The target is a DUF2845 domain-containing protein from Xanthomonadales, and the sequence used here may be just one domain of it. Its site spans a face of beta strands, the loops around them and a helical stretch near the N-terminus.

Target sequence: MWILLLAAGSVQAQSALVGKKLISRGDSIERVREAGGKPDRLDRIEGDAGSPPMEIWTYQGKERTTTLWVINDRVVQVKDQASGKP

Starting minibinder, 85 residues: DKDFIELPAELIQEIKDFFIKEVKKRGLDDYDSPRIRRIRREIMSEVFLYLAEMAQGPISKKEYKKMKKELENEVRRRLDEFLKQ

Modelled complex:
Amino acid sequence: MWILLLAAGSVQAQSALVGKKLISRGDSIERVREAGGKPDRLDRIEGDAGSPPMEIWTYQGKERTTTLWVINDRVVQVKDQASGKP
Amino acid sequence: DKDFIELPAELIQEIKDFFIKEVKKRGLDDYDSPRIRRIRREIMSEVFLYLAEMAQGPISKKEYKKMKKELENEVRRRLDEFLKQ
């Protein structure tokens, strides 16, 4: 009985704007490129035959910086923070 | 600003390098082994997901050192468990 209650409200979508599109957890990097094109910064941890590559994509805007965490060509986390300071 | 670090990718690379070092210490130099590749994938994927969940933005240097120590301990624990199999 109490186990069933744990599944009811745990999921929260995380989304951030890339270009004019909202990017969410689960989105493909193809969708990300369609939204914002080439990222301003891409950090890559190399994969191998046994490991998928892991990447952090950064889109720097004038007011906001959006960071996307990627495993196996899928967004697993989105982060959004203020970038420029007057 | 100088007290805050924005570089979770750098931490992930440091943990990968630490994993390789710990494998060498245990006499497991064969990086082409399917078993070693599998445990590396598991550890690195878990580290990446943990950092993606915990990172809310720049972190303090104290938090960085704490996270690094915890992740290094987890790598050691996982390798020790693997060797018992």
């Amino acid at each position: 009985m109490w186990i069933l209650l744990l599944a009811a409200g745990s999921v929260q979508a995380q989304s951030a704007l890339v270009g004019k599109k909202l990017i969410s957890r689960g989105d493909s990097i193809e969708r990300v490129r369609e939204a914002g094109g080439k990222p301003d910064r891409l950090d890559r941890i190399e994969g191998d035959a046994g490991s998928p590559p892991m990447e952090i994509w950064t889109y720097q805007g004038k007011e906001r910086t959006t960071t996307l965490w990627v495993i196996n060509d899928r967004v697993v986390q989105v982060k959004d923070q203020a970038s420029g300071k007057p | 600003d100088k007290d805050f670090i924005e570089l979770p990718a750098e931490l992930i690379q440091e943990i990968k390098d630490f994993f390789i070092k710990e494998v060498k210490k245990r006499g497991l130099d064969d990086y082409d082994s399917p078993r070693i590749r599998r445990i590396r994938r598991e550890i690195m994927s878990e580290v990446f997901l943990y950092l993606a969940e915990m990172a809310q933005g720049p972190i303090s240097k104290k938090e960085y050192k704490k996270m690094k120590k915890e992740l290094e301990n987890e790598v050691r624990r996982r390798l020790d468990e693997f060797l018992k199999q």

Every structure and outcome below comes from a computer model, and none has been measured in an experiment. Each design edits the best one so far, called the parent. The first parent is the starting minibinder, which the model cannot place on the target with confidence.

## Design 1: F48Y

What does F48Y do in the binder's second helix?

Prediction: This design is expected to be a weaker binder. The edit adds a hydroxyl to an aromatic ring, but neither version has a reliable pose, so contacts cannot explain the drop. The parent stays.

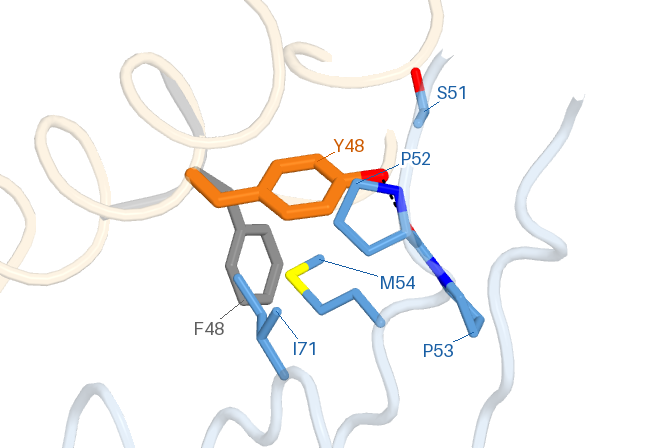
F48Y near target P52, M54 and I71, with the old binder laid onto the new pose, the old side chain gray, the new one orange and target residues blue. The close-ups each come from a single predicted structure, whose polar contacts are dashed; the text follows the consensus of the predictions, so the two can differ.

## Design 2: R41N

How does R41N, a shorter and neutral side chain in the second helix, fare?

Prediction: Expected binding is about unchanged. N41 only grazes target G50 and S51, and the parent offers no dependable pose for comparison. The edit is not kept.

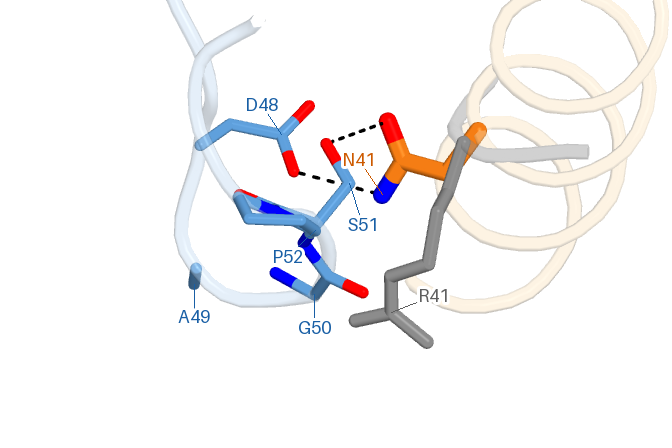
R41N beside target residues D48 through P52.

## Design 3: P8S

What happens with P8S in the first helix?

Prediction: The result is expected to be a much stronger binder. The model now finds a pose, with S8 resting against target W69. Proline lacks a backbone NH and tends to disrupt helices, so serine may let this helix settle against the target. That could matter more than the small contact itself. This design becomes the parent.

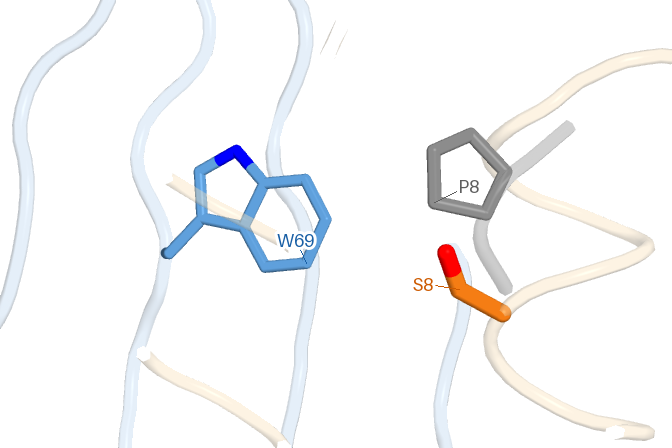
P8S beside target W69.

## Design 4: A55V

How does the loop after the second helix respond to A55V?

Prediction: Valine is expected to make a weaker binder. A55 lightly brushes target W69, K79 and Q81, whereas V55 makes a backbone hydrogen bond to K79. Binder A52 also gains a backbone bond to K79, and E53 loses one. The branched side chain may shift the end of the helix, though these exchanges do not clearly explain the loss. A55 stays.

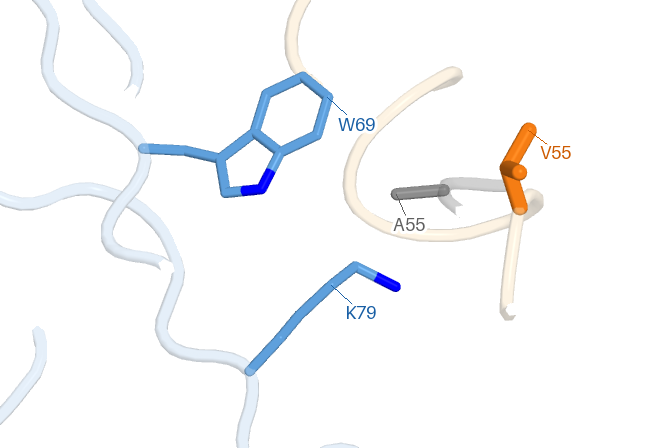
A55V with target W69 and K79.

## Design 5: F48Y

What does F48Y do in a parent that carries S8?

Prediction: A much weaker binder is expected. F48 sits in a hydrophobic patch formed by target M54, I56, W69, V70, I71 and V76, and with tyrosine the pose becomes uncertain. The hydroxyl probably crowds this patch or is buried without a good partner. F48 stays.

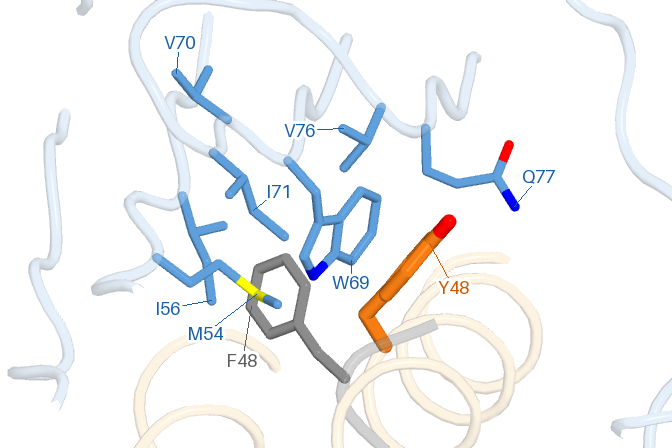
F48Y among target M54, I56, W69, V70, I71 and V76.

## Design 6: R37V, Y50A and E70D

What comes of pairing R37V and Y50A in the second helix with E70D in the third?

Prediction: The combination is expected to be a much weaker binder, with no reliable pose. In the parent, R37 lies against target A49 and G50, while Y50 and E70 make no consistent target contact. Valine shortens the reach to that loop, and both valine and aspartate are poorer helix formers than the residues they replace. This design cannot separate the effects, and no edit is kept.

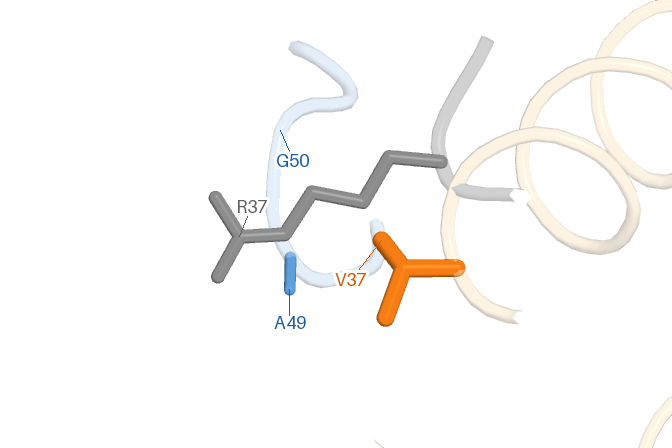
R37V beside target A49 and G50.

## Design 7: L49E, Y50F and L71F

How do L49E and Y50F in the second helix work with L71F in the third?

Prediction: Together they are expected to give a much weaker binder, which the model cannot place securely. L49 packs against target V76, while Y50 and L71 have no lasting target contact. A charged glutamate beside valine is a plausible cause, although the other edits may contribute. The parent stays.

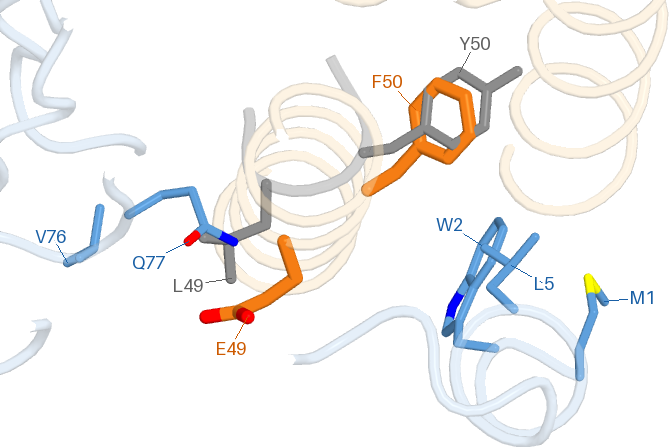
L49E and Y50F near target M1, W2, L5, V76 and Q77.

## Design 8: Y50A

What does Y50A do by itself?

Prediction: This too is expected to be a much weaker binder, and its pose is uncertain. Y50 has no consistent target contact in the parent, so contacts do not explain the result. Its ring may support the binder's own shape. Y50A could be enough to account for design 6, though that does not clear the other edits there. Y50 stays.

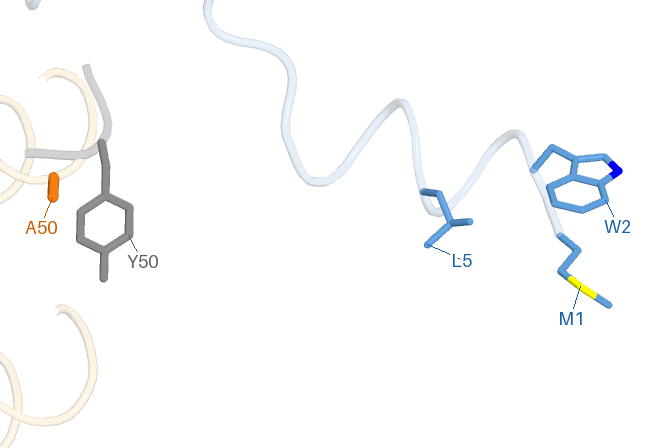
Y50A near target M1, W2 and L5.

## Design 9: I5L, F48A and E74I

What follows from one edit in each helix, I5L, F48A and E74I?

Prediction: The model loses a clear pose, and a much weaker binder is expected. In the parent, I5 packs against target R41, D43 and I56, F48 fills the hydrophobic patch, and E74 lies against target W2. Alanine would leave much of the patch uncovered, making F48A a likely but unproven cause. All three edits are dropped.

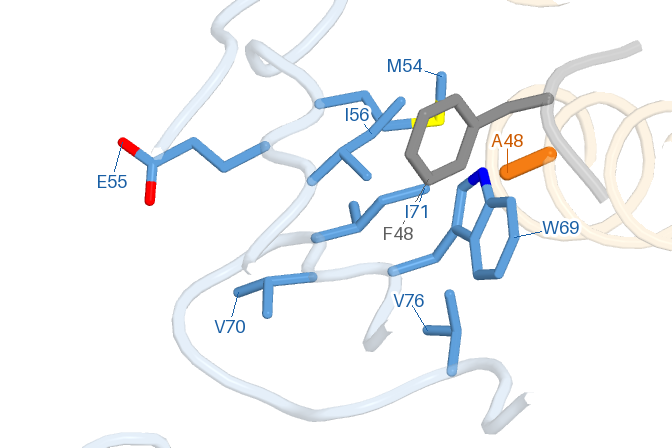
F48A facing target M54, I56, W69, I71 and V76.

## Design 10: I5K, R41L and L49Y

How does I5K in the first helix fare alongside R41L and L49Y in the second?

Prediction: This design is expected to be a much weaker binder, without a trustworthy pose. K5 puts a positive charge where isoleucine meets target R41 and I56, albeit near D43 too. Binder R41 touches target P52 and shares a backbone-to-backbone hydrogen bond with G50, while Y49 is bulkier than the leucine against target V76. Any of these edits could disturb the fit, and none is kept.

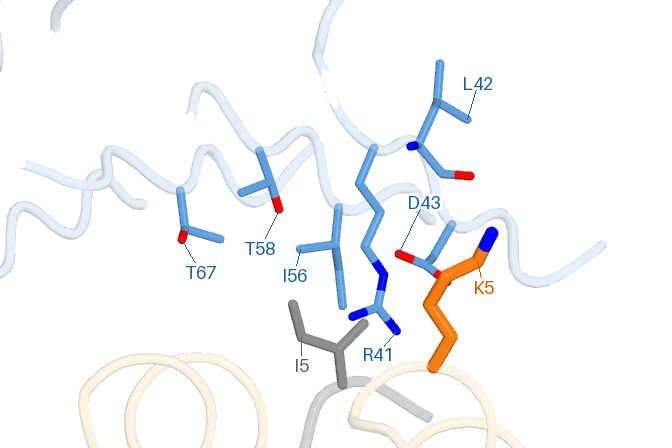
I5K near target R41, D43 and I56, with the variant laid onto the parent's pose.

## Design 11: K16V, R41V and R78L

What happens when K16V, R41V and R78L replace a positive charge in each helix?

Prediction: The outcome is expected to be a much weaker binder, again with no dependable pose. Binder K16 forms a salt bridge with target D48 and touches S51, R41 holds the loop at G50 and P52, and R78 lies against W2. Valine cannot make the salt bridge, and all the replacements have less reach, but their separate costs are unknown. The parent stays.

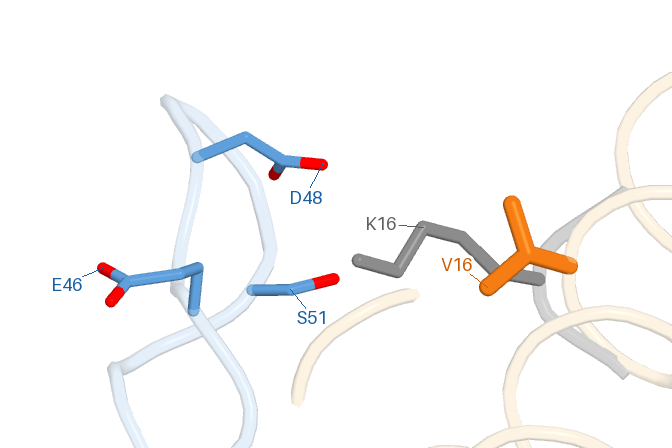
K16V near target E46, D48 and S51, with the variant laid onto the parent's pose.

## Design 12: I12L

Does I12L in the first helix make a difference?

Prediction: The design is expected to be about as strong a binder as its parent. Both side chains pack against target I45, which suggests that this contact accepts either hydrophobic shape. I12 is retained.

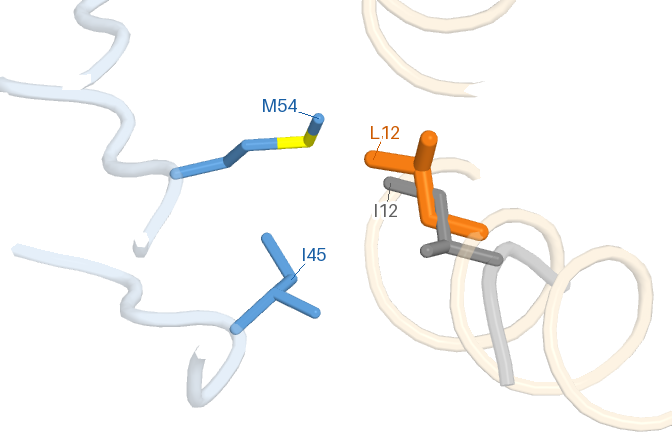
I12L with target I45 and M54.

## Design 13: L71Y

What is the effect of L71Y in the third helix?

Prediction: Little change in binding is expected. Neither residue touches the target consistently. There seems to be room for a ring here, which makes L71F a less likely cause of the loss in design 7. The parent keeps L71.

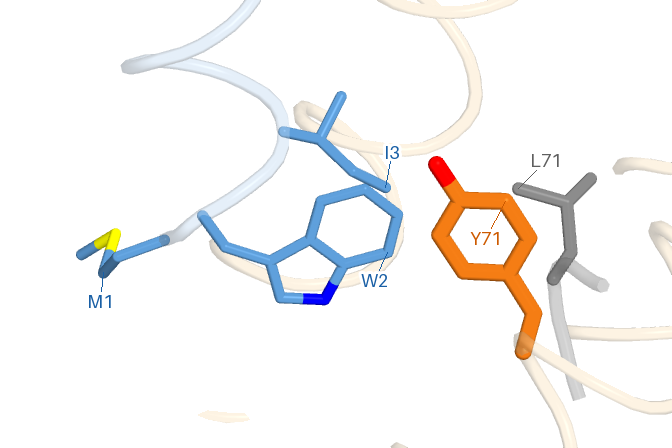
L71Y near target M1, W2 and I3.

## Design 14: R40Q, Q56N and F82L

What do R40Q in the second helix, Q56N in the following loop and F82L in the third helix do together?

Prediction: This combination is expected to be a stronger binder. Q40 rests against target G50, as R40 does. N56 gives up a faint contact with target Q81, and position 82 has no regular target contact either way.

Nearby, binder R41 gains packing against target A49, G50 and S51, while R37 loses G50. Removing a charge from this arginine-rich stretch may help R41 settle onto the loop, but no single edit can take the credit. All three pass into the new parent.

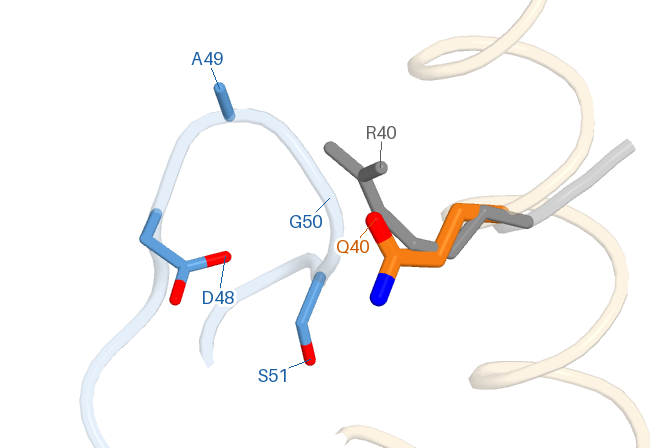
R40Q beside target D48, A49, G50 and S51.

## Design 15: A9I

How does the larger side chain of A9I suit the first helix?

Prediction: Isoleucine is expected to make a stronger binder. A9 touches target I45, while I9 reaches D43 as well, probably covering this strand more fully. Farther away, binder Y50 and E74 gain contact with target L4, and R77 with I3, so a small shift of the whole binder may also help. This design becomes the parent.

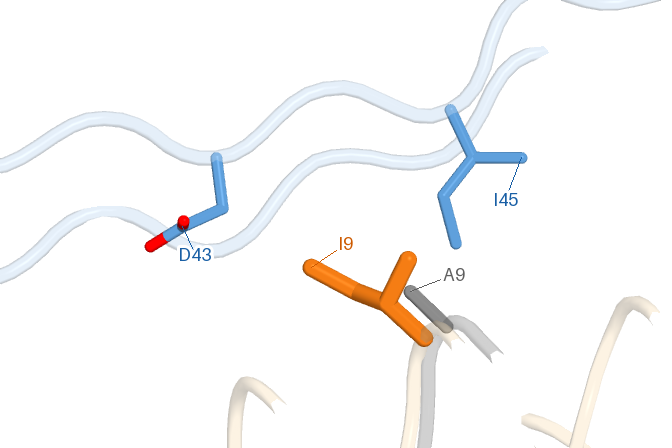
A9I with target D43 and I45.

## Design 16: Q40N

What does shortening a second-helix side chain with Q40N do?

Prediction: A weaker binder is expected. N40 keeps the contact with target G50 and adds a hydrogen bond to D48. Binder K16 gains a hydrogen bond to target S51, E74 gains one to W2, and R37 regains G50.

However, binder R41 loses its hydrogen bond to the backbone of target A49 and its packing against G50 and S51. That hold on the loop may be worth more than the new bonds. Q40 stays.

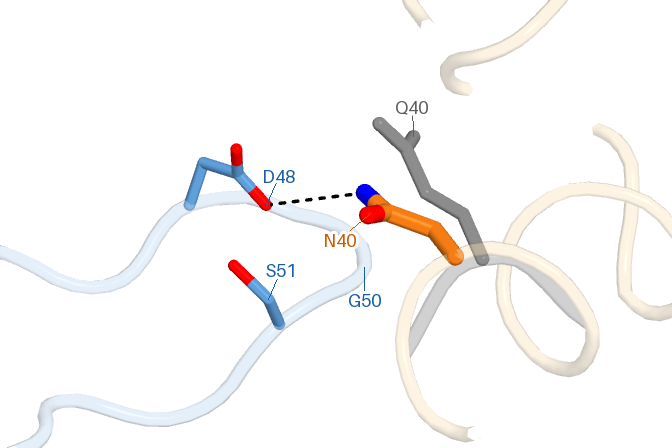
Q40N with target D48, G50 and S51.

## Design 17: R38Q

What happens when R38Q removes another charge from the second helix?

Prediction: This is expected to be an essentially equal binder. Neither residue contacts the target consistently. Binder R41 loses contact with target S51, V47 with W2 and E74 with L4, at no clear cost. Removing charge from this helix is apparently not enough by itself to help, and the parent stays.

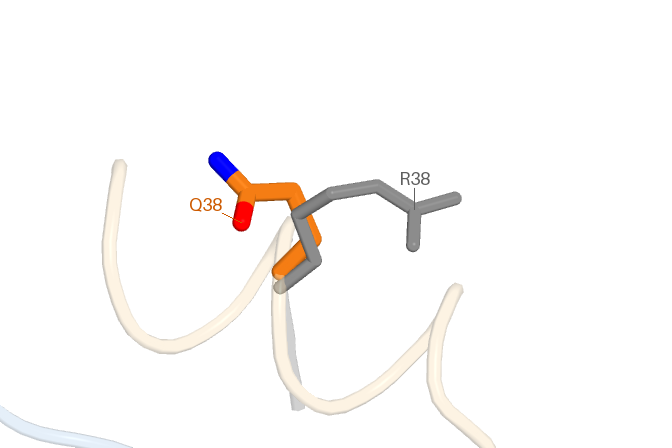
R38Q, with no target residue close enough to be drawn.

## Design 18: R41S, F48Y and K66Q

How do R41S and F48Y in the second helix combine with K66Q in the third?

Prediction: The design is expected to be a much weaker binder. S41 keeps the backbone-to-backbone bond with target G50 but loses arginine's loop packing and its bond to A49. Y48 hydrogen bonds to the backbone of target P52 and packs against P52, M54 and I71, giving up I56, W69, V70 and V76. Binder S8 also loses W69, and position 66 has no steady contact before or after.

The hydroxyl seems to draw the ring away from its patch. That fits the earlier losses with F48Y, although R41S or K66Q may add to this one. None is kept.

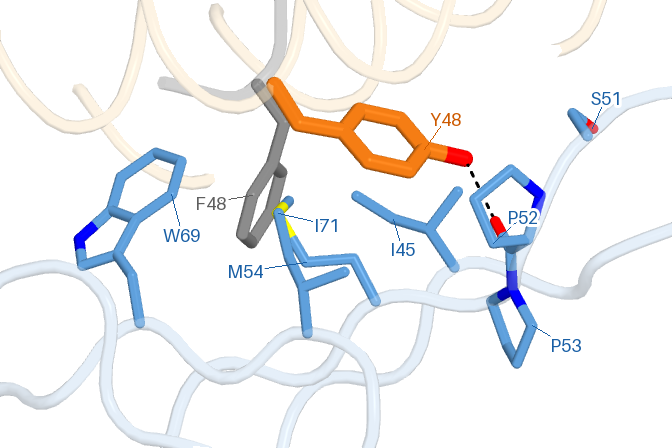
F48Y with target P52, M54, W69 and I71.

## The resulting binder

The best overall is design 15, which carries P8S, A9I, R40Q, Q56N and F82L. It has a confidently modelled interface and is expected to be a much stronger binder than the start.

Final sequence: DKDFIELSIELIQEIKDFFIKEVKKRGLDDYDSPRIRRIQREIMSEVFLYLAEMANGPISKKEYKKMKKELENEVRRRLDELLKQ

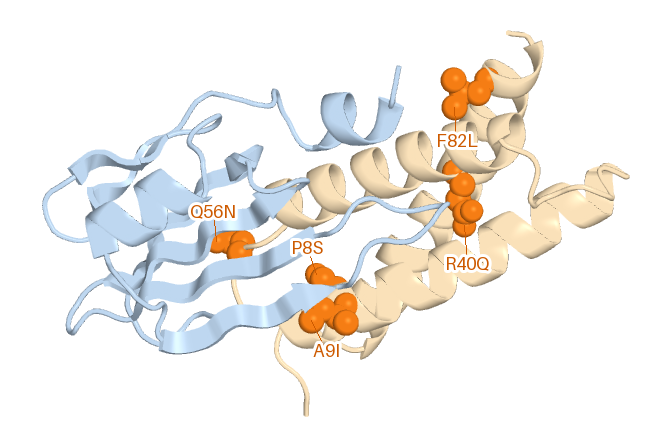
The final complex, with the target pale blue, the binder pale orange and side chains that differ from the start shown as orange spheres.

## What this target wants

The predictions favor hydrophobic cover for the target's strands. Binder position 48 wants phenylalanine in the patch around target M54, I56, W69 and I71, with L49 alongside on V76. In the first helix, serine does far better than proline at position 8, next to target W69. Target I45 suits isoleucine at binder position 9 and either isoleucine or leucine at 12, while binder F4 and I5 extend the cover to W69 and I56.

Around that center, the favored design uses polar side chains with reach. Binder D3 and K16 form salt bridges with target R41 and D48, and binder R41 holds the A49 to S51 loop, with glutamine preferred over asparagine at position 40. Binder A52, E53 and A55 make backbone hydrogen bonds to target K79. The target's N-terminal stretch meets binder Y50, E74, R77 and R78, though of these only Y50 is tested alone.

The predictions argue against proline at binder position 8, tyrosine at 48, alanine at 50 and valine at 55. More tentatively, since the evidence comes from combined edits, they discourage charges at 5 and 49 and shorter side chains at 16 and 41. They also suggest that an added hydrogen bond is a poor trade when it displaces good packing.